Scientist: The target is DNA polymerase IV from Lactobacillus helveticus, possibly just one domain of it: MNKQNLLPQNDIHRRIIHLDMDAFYASVETQRNPELKNKALVIGQDPRNNGGHGVVATCNYVARKYGVHSAMPAIKAVKLIPKSELVFVRPDFKKYRSVSAKIHSFMHEITDKVESIALDEAYLDVTHNKLGQNLAVQLAIGLQRRIRTELGLNSSFGVSYNKFLAKMGSEYAKPFGRTVILPYEAKQFLGMQKIEKFPGVGPKTQEQLHEMGIYTGADLQKVADFVLIKKFANCNNKLNTFG

The starting nanobody, numbered sequentially along its chain, is: DVQLVESGGGLVQAGGSLRVSCAASGRTSNIKTYGWFRQAPGKEREFVAAIIVGGGSTYYADSVKGRFTISRDSAKNTVYLQMNSLKPEDTAVYYCAAVNGAGFDLSLLPLLALYWGQGTQVTVSS

Co-folded model of the target and the binder:
Amino acid sequence: MNKQNLLPQNDIHRRIIHLDMDAFYASVETQRNPELKNKALVIGQDPRNNGGHGVVATCNYVARKYGVHSAMPAIKAVKLIPKSELVFVRPDFKKYRSVSAKIHSFMHEITDKVESIALDEAYLDVTHNKLGQNLAVQLAIGLQRRIRTELGLNSSFGVSYNKFLAKMGSEYAKPFGRTVILPYEAKQFLGMQKIEKFPGVGPKTQEQLHEMGIYTGADLQKVADFVLIKKFANCNNKLNTFG
Amino acid sequence: DVQLVESGGGLVQAGGSLRVSCAASGRTSNIKTYGWFRQAPGKEREFVAAIIVGGGSTYYADSVKGRFTISRDSAKNTVYLQMNSLKPEDTAVYYCAAVNGAGFDLSLLPLLALYWGQGTQVTVSS
């Protein structure tokens, strides 16, 4: 089996930035009320006041230390966080859309090739850019700094030759992360990553891969391609394309 | 945030050895790369050595390979640069840098660096 089928086969001359805001909603709310900085802040409706319903929209890094994450049942977050530290704030999506629009205006000054994924993340194809900058990493740093200085918010970025690696890069080192993955570095970088960090690997796929002894990208790279095709028919095309 | 404090600089004769240290404190859990840089008077800051957290991979400028060793003590959260066979050309202020991220092309490392120490002077006399 040709192991190269497990690696991205994209045009290595493309330059993609993935920009991802760090705990976006929570950061906006902390900017509005700085006292929240040291609280375990959860964005969502307080389940103690609504019969135990709802999910965590997002949370700050204090709350994340207790194991709280997005999409978790809000009542579970209440159980994980000491009562004296826990604060719920209802999301203000009108404000978040307004801030996101400012961030996107910065992106469009760099390139027209912007793909918005959510209010808090986007891909920029900067293979060609409006600013005459030869290095994609300089554009990414400039954007990150501008968001920090003009909006007071932190973001993380990944720079690579495709969306898959750029997104993995932005997730690699949060908050205020800066990751660049050149084409010849892709195999090494992917090998270091836990398989649950790969786009398209949900909890069910993660469990199946763990049962096969696959915990890292390095483990995945050792597996014959036909084994992956038989086992993961629907998601295997994603795994083969991105690694 | 992250604070980096260098120590261990001083005056040493050519051929001698010196170890400089960089103590990292604050929110260091996300730091993925530590590096040493140096700046001689009137010169641009230049890369010396880097170490990747976790895997322990190390990288060196050609001018110091075989003479300098970068290492890290994770328990003390301290990065070391052991400098042997020192030359007058090694005279510089040595700076510790930290990156919350990765860039395996060393030419990009100074661009990616988020945190810098104040530096420690190393003087090598002939």
């Amino acid at each position: 089996m040709n192991k190269q089928n497990l690696l991205p086969q994209n045009d290595i001359h493309r330059r993609i930035i993935h920009l991802d805001m760090d705990a976006f909603y929570a950061s906006v709310e902390t900017q509005r009320n700085p006292e929240l900085k040291n609280k375990a802040l959860v964005i969502g409706q307080d389940p103690r006041n609504n019969g135990g319903h709802g999910v965590v929209a997002t949370c700050n890094y204090v709350a994340r230390k207790y194991g709280v994450h997005s999409a978790m049942p809000a009542i579970k977050a209440v159980k994980l966080i000491p009562k004296s530290e826990l604060v719920f704030v209802r999301p203000d999506f009108k404000k978040y859309r307004s801030v996101s629009a400012k961030i996107h205006s910065f992106m469009h000054e760099i390139t027209d090739k912007v793909e918005s994924i959510a209010l808090d993340e986007a891909y920029l194809d900067v293979t060609h850019n409006k600013l005459g900058q030869n290095l994609a990493v300089q554009l990414a740093i400039g954007l990150q700094r501008r968001i920090r200085t003009e909006l007071g918010l932190n973001s993380s970025f990944g720079v690579s030759y495709n969306k898959f690696l750029a997104k993995m890069g932005s997730e690699y080192a949060k908050p205020f992360g800066r990751t660049v993955i050149l084409p010849y570095e892709a195999k090494q970088f992917l090998g270091m990553q836990k398989i649950e960090k790969f786009p398209g690997v949900g909890p069910k796929t993660q469990e199946q891969l763990h049962e096969m002894g696959i915990y890292t990208g390095a483990d995945l790279q050792k597996v014959a391609d036909f084994v992956l095709i038989k086992k993961f028919a629907n998601c295997n095309n994603k795994l083969n394309t991105f690694g | 945030d992250v604070q980096l404090v260098e120590s261990g600089g001083g005056l040493v004769q050519a051929g001698g050895s010196l170890r400089v240290s960089c103590a990292a404190s604050g929110r260091t859990s996300n730091i993925k790369t530590y590096g040493w840089f140096r700046q001689a008077p009137g010169k641009e800051r230049e890369f010396v050595a880097a170490i990747i957290v976790g895997g322990g991979s190390t990288y060196y400028a050609d001018s110091v390979k075989g003479r300098f060793t970068i290492s890290r003590d994770s328990a003390k959260n301290t990065v070391y640069l052991q400098m042997n066979s020192l030359k007058p050309e090694d005279t510089a202020v040595y700076y510790c840098a930290a990156v919350n991220g990765a860039g395996f092309d060393l030419s990009l490392l100074p661009l990616l660096a988020l945190y810098w120490g104040q530096g420690t002077q190393v003087t090598v006399s002939s």

All structures and binding effects here are computed rather than measured.

Is the mutant with L to K at position 114, in CDR3, predicted to bind more strongly than the starting design, our reference?

Colleague: No, more weakly. L114 lies against the target's F176 and R178. Lysine keeps F176 and hydrogen-bonds to its backbone, but loses R178, while the binder's K32 loses the target's A173. A positive charge probably suits the arginine's neighbourhood less well than leucine does.

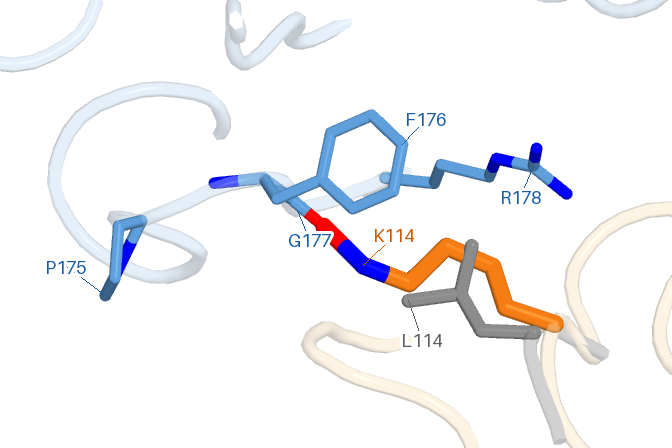
L to K at position 114 near the target's F176 and R178, with the old side chain gray, the new one orange and target residues blue. The close-ups each come from a single predicted structure, whose polar contacts are dashed; only those that persist from model to model count as bonds in the text.

Scientist: True or false: G to N at position 101, also in CDR3, is expected to favor binding.

Colleague: False; it is expected to disfavor it heavily. G101 only grazes the target's Y172, A173, R178 and T179, yet the mutant cannot be placed reliably on the target. The glycine sits between binder residues that hydrogen-bond to the target's backbone, so there may be no room for a side chain.

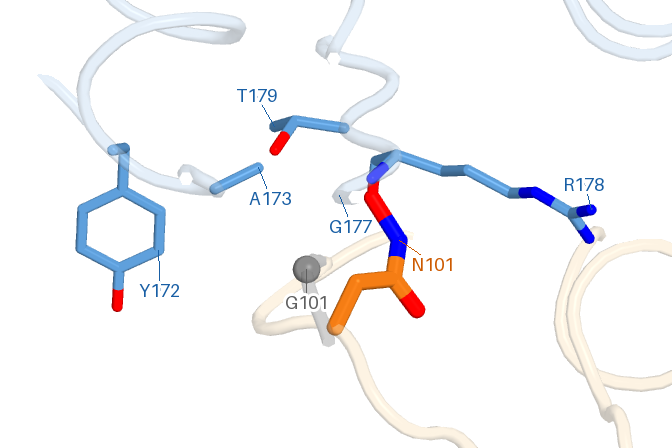
G to N at position 101, with the target's Y172, A173, R178 and T179.

Scientist: What is the predicted outcome of G to V at position 101 together with F to K at position 104?

Colleague: Greatly impaired binding, with no dependable bound arrangement. Valine adds branched bulk at the glycine site. Lysine removes a CDR3 ring that rests against the target's E185, F189 and M192, putting a charge by a largely oily patch. Either swap could be responsible.

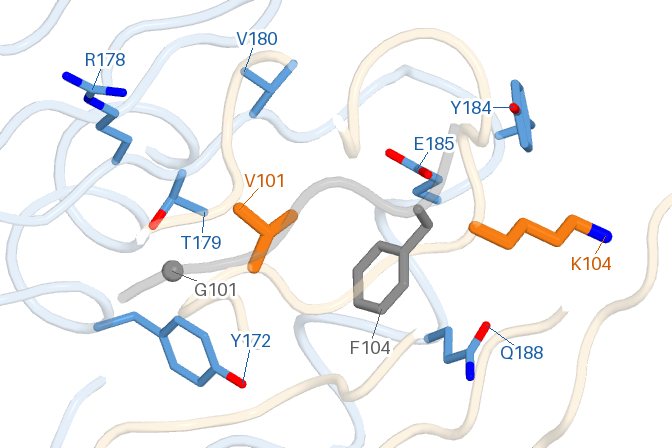
G to V at position 101 and F to K at position 104, with target residues including Y172, R178 and E185.

Scientist: Does K to N at position 32, in CDR1, give a stronger binder in the predictions?

Colleague: No, a weaker one. K32 touches Y172 and A173 on a target helix, whereas asparagine reaches only Y172. Lysine's long carbon chain seems useful for covering that surface.

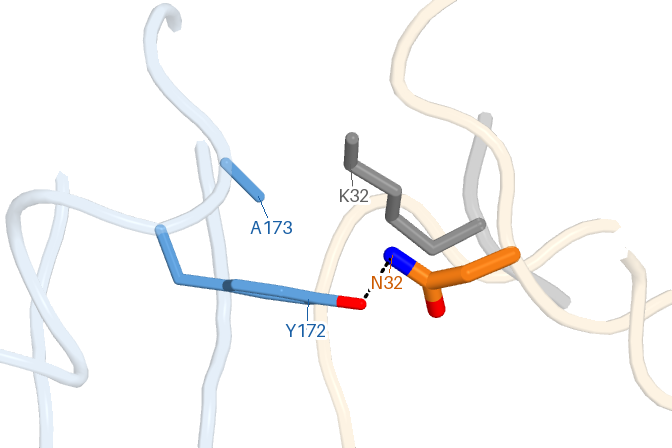
K to N at position 32, with the target's Y172 and A173.

Scientist: True or false: L to A at position 112, in CDR3, would favor binding as modelled.

Colleague: False; it would disfavor it. The backbone hydrogen bond to the target's R178 survives, and alanine nestles against that residue, but leucine's contact with the target's V180 is gone. A methyl group is probably too short to cover this hydrophobic spot on the strand.

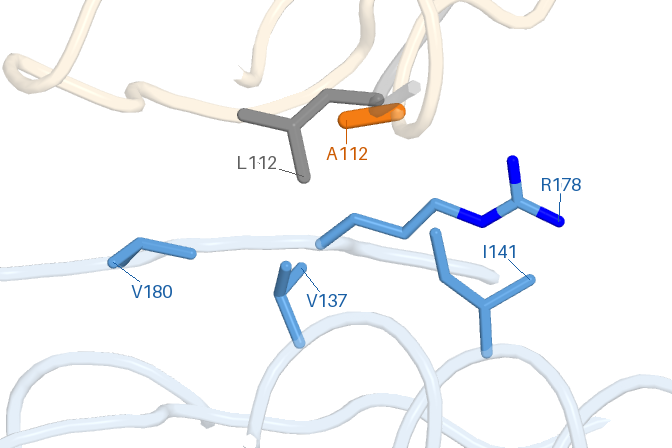
L to A at position 112, with the target's V137, I141, R178 and V180.

Scientist: How would you characterise N to H at position 100 combined with G to L at position 101?

Colleague: Predicted binding is severely impaired. In the reference, N100 hydrogen-bonds to the backbone of the target's P175 and pairs backbone to backbone with R178. The mutant has no trustworthy placement. Histidine might disturb those bonds, but leucine filling the glycine's space could be enough alone.

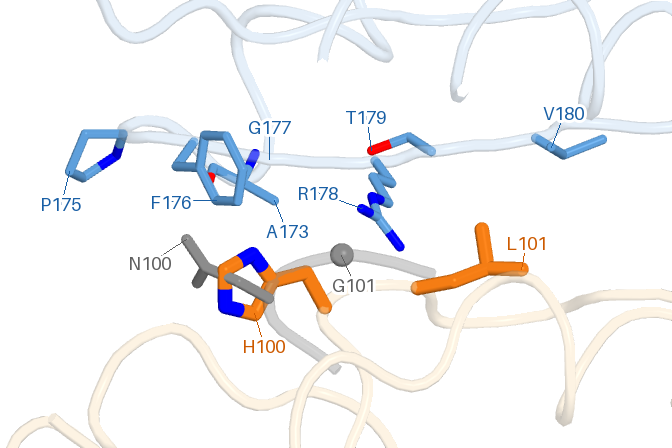
N to H at position 100 and G to L at position 101, with target residues including P175 and R178.

Scientist: Take F to N at position 104 with L to R at position 111, both in CDR3. Is that predicted to bind more strongly than the reference?

Colleague: No, more weakly. N104 keeps the backbone hydrogen bond and contact with the target's E185, but gives up F189 and M192. R111 touches the target's Q138, as leucine does, and adds a backbone hydrogen bond to R178. Lost hydrophobic contact is a plausible cause, though the swaps aren't tested separately.

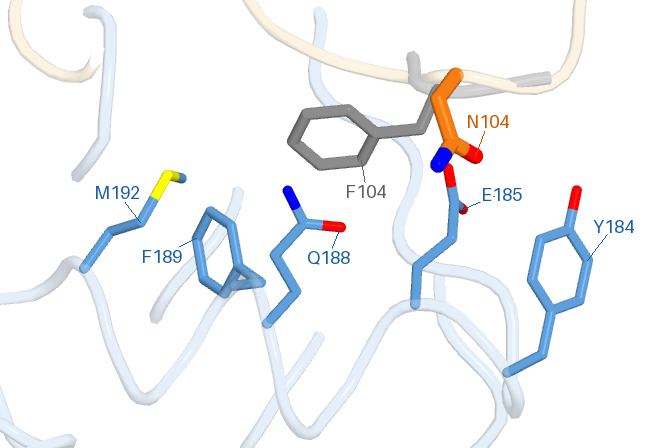
F to N at position 104, with target residues including E185, F189 and M192.

Scientist: True or false: G to A at position 101 is computed to favor binding.

Colleague: False; it is computed to disfavor it sharply. Even an added methyl leaves no credible bound structure, and every replacement tried here shares that fate. I infer that the fit beside the target's Y172 and T179 is very tight, or that the loop needs a backbone shape only glycine adopts easily.

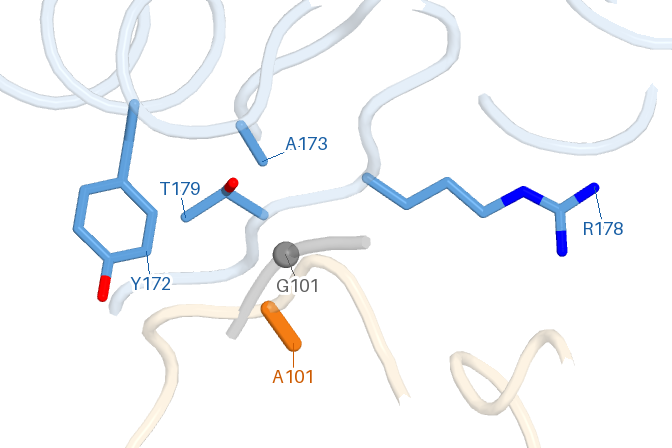
G to A at position 101, with the target's Y172, A173, R178 and T179.

Scientist: What do the predictions make of Y to L at position 59, in CDR2, plus A to D at position 102, in CDR3?

Colleague: They show impaired binding. Y59 brushes the target's Q188, while leucine makes no lasting contact. D102 preserves alanine's contact with the target's Y172 and its backbone pairing with R178 and V180, and the binder's N30 gains the target's P175. Partly burying a charge may be costly, but losing the tyrosine could matter too.

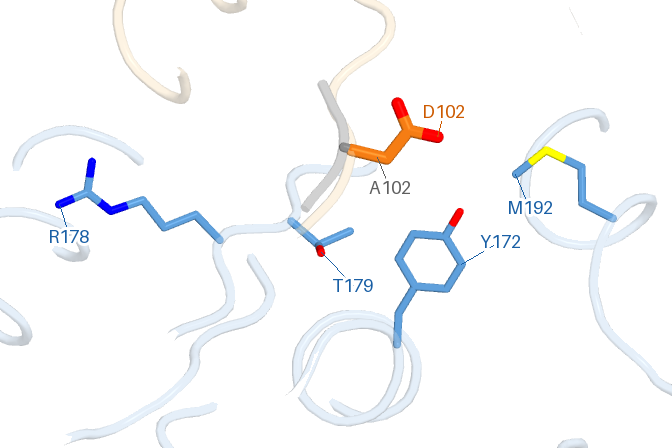
A to D at position 102, with the target's Y172, R178, T179 and M192.

Scientist: Should we expect a stronger binder from G to D at position 103, in CDR3?

Colleague: No, a far weaker one is predicted. G103 skims the target's V180, and with aspartate the binding position becomes uncertain. A charged group likely fits poorly so close to that hydrophobic strand residue.

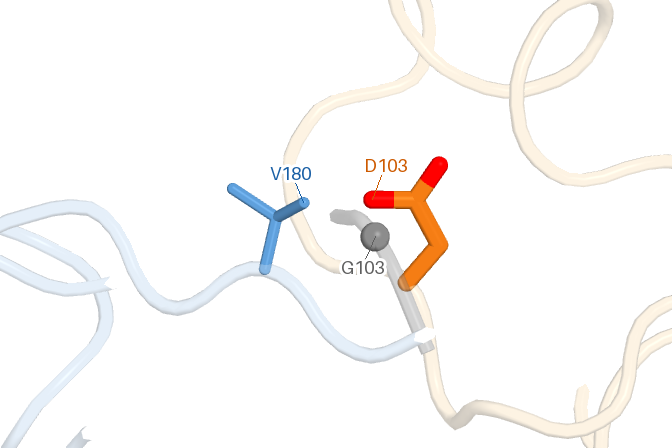
G to D at position 103 beside the target's V180, with the mutant laid onto the earlier design's pose.

Scientist: True or false: A to V at position 102 would favor binding in the predictions.

Colleague: True, and this mutant becomes the reference. Valine retains the contact with the target's Y172 and the backbone bonds to R178 and V180, and also reaches F189. Its extra methyls appear to fill space between the aromatic rings, and its branching suits a strand-like backbone.

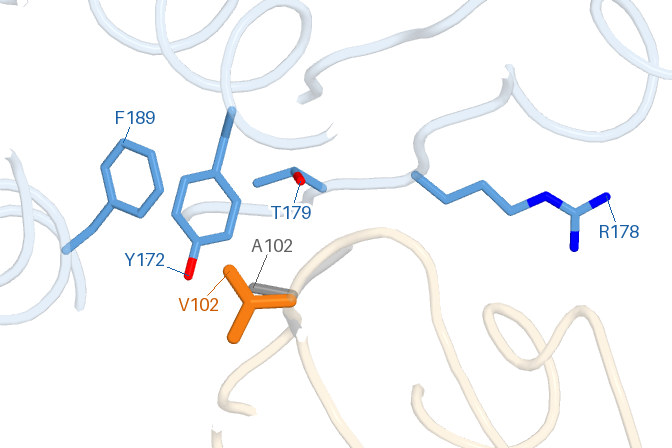
A to V at position 102, with the target's Y172, R178, T179 and F189.

Scientist: With V102 in place, characterise G to A at position 103.

Colleague: Predicted binding is greatly improved, so the reference now carries V102 and A103. The contacts don't explain it, since alanine, like glycine, only skims the target's V180. Perhaps the methyl steadies the loop in its bound shape without aspartate's size or charge.

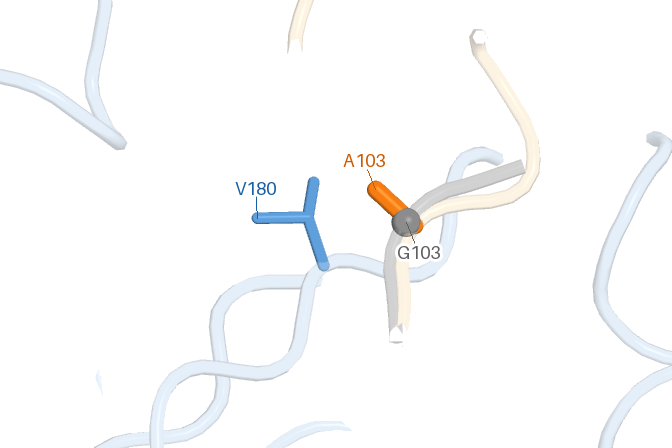
G to A at position 103, with the target's V180.

Scientist: Is the mutant with V to P at position 102 modelled as a stronger binder than that reference?

Colleague: No, as a far weaker one. Proline still meets the target's Y172 and F189 and adds T179, but the backbone bonds to R178 and V180 vanish. The binder's N100 also loses its pairing with R178, though it gains a bond to F176's backbone, and K32 loses the target's A173. Proline has no backbone NH to donate, which probably unzips the pairing with the target strand.

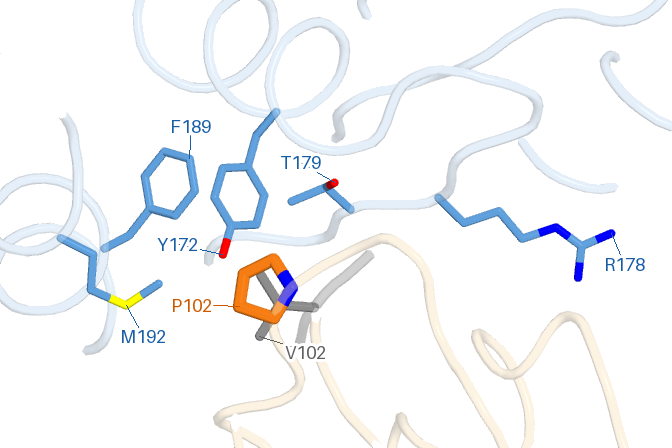
V to P at position 102, with target residues including Y172, R178, T179 and F189.

Scientist: True or false: F to I at position 104 is expected to favor binding.

Colleague: False; it is expected to disfavor it. In the current reference, F104 contacts the target's E185, Q188, F189 and M192. Isoleucine misses M192, although the binder's Y59 settles against Q188. Hydrophobicity alone seems insufficient, and the ring's reach probably matters.

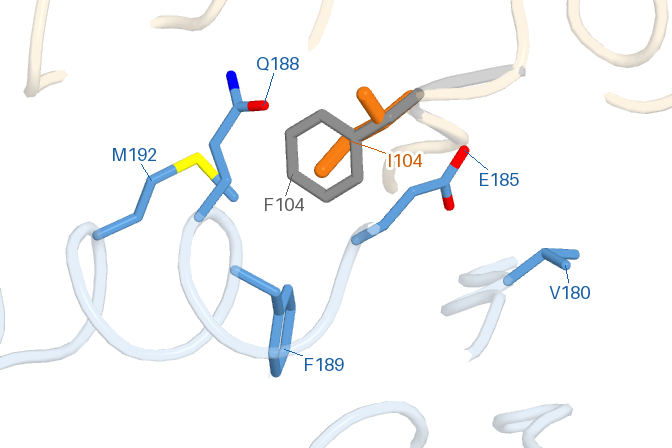
F to I at position 104, with target residues including E185, Q188, F189 and M192.

Scientist: What outcome is computed for L to G at position 106 together with A to M at position 113, both in CDR3?

Colleague: Improved binding, and both swaps join the reference. Position 106 has no persistent target contact before or after, and position 113 only grazes the target's R178 either way. The binder's L108 shifts from the target's V180 to L182, and its D105 comes near the like-charged E185. These contacts don't account for the gain. The loop may settle differently, but neither swap can be credited alone.

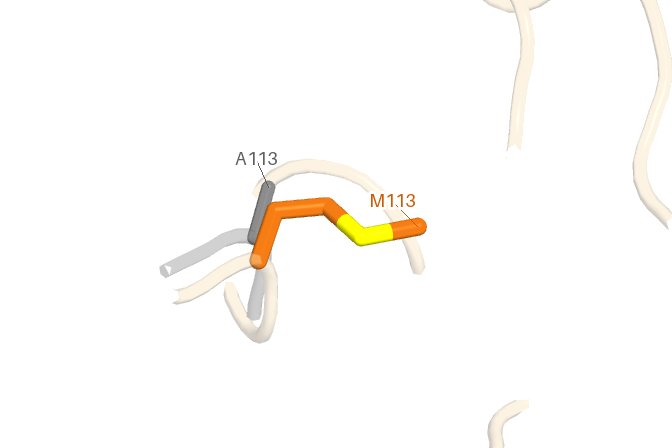
A to M at position 113, with no target residue close enough to be drawn.

Scientist: Is V to S at position 102 predicted to bind more strongly than this reference?

Colleague: No, more weakly. Serine keeps the backbone pairing with the target's R178 and V180, but loses valine's contacts with Y172 and F189 and a backbone hydrogen bond to T179. The binder's L111 gains a backbone bond to R178, while I52 and D105 lose the target's M192 and L182, respectively. A small polar side chain apparently leaves the aromatic patch underfilled.

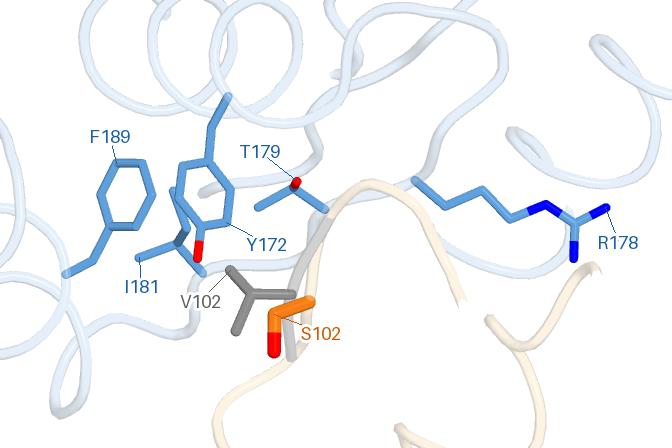
V to S at position 102, with target residues including Y172, T179 and F189.

Scientist: Which design comes out best overall?

Colleague: The one carrying V102, A103, G106 and M113. It is predicted to bind far better than the start, with a confidently modelled interface. Its sequence is: DVQLVESGGGLVQAGGSLRVSCAASGRTSNIKTYGWFRQAPGKEREFVAAIIVGGGSTYYADSVKGRFTISRDSAKNTVYLQMNSLKPEDTAVYYCAAVNGVAFDGSLLPLLMLYWGQGTQVTVSS

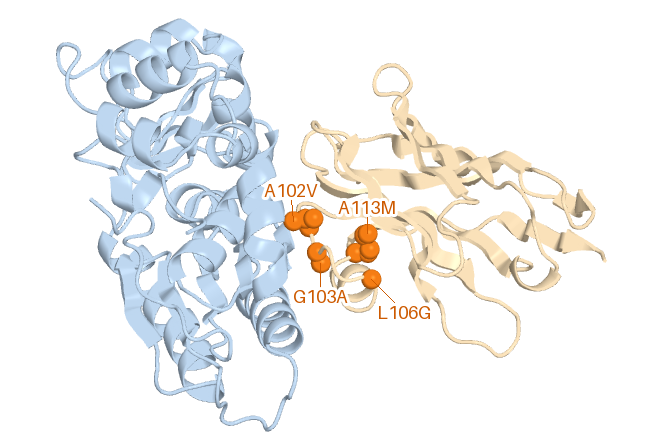
The whole final complex, with the target pale blue, the binder pale orange and side chains that differ from the start as orange spheres.

Scientist: So what does this target want from a binder?

Colleague: The predictions favor a CDR3 that pairs with the target strand from R178 to V180, through the backbones of binder residues N100 and V102. They favor glycine at 101, a compact hydrophobic valine at 102 against the target's Y172 and F189, alanine at 103, and phenylalanine's ring at 104 reaching F189 and M192. Around that core, they prefer the binder's L112 over the target's V180, L114 against F176 and R178, and the long K32 beside Y172. G106 and M113 are supported only as a pair.

They argue against adding a side chain at 101, proline or serine at 102, aspartate at 103, lysine at 114, and smaller side chains at 32, 104 or 112.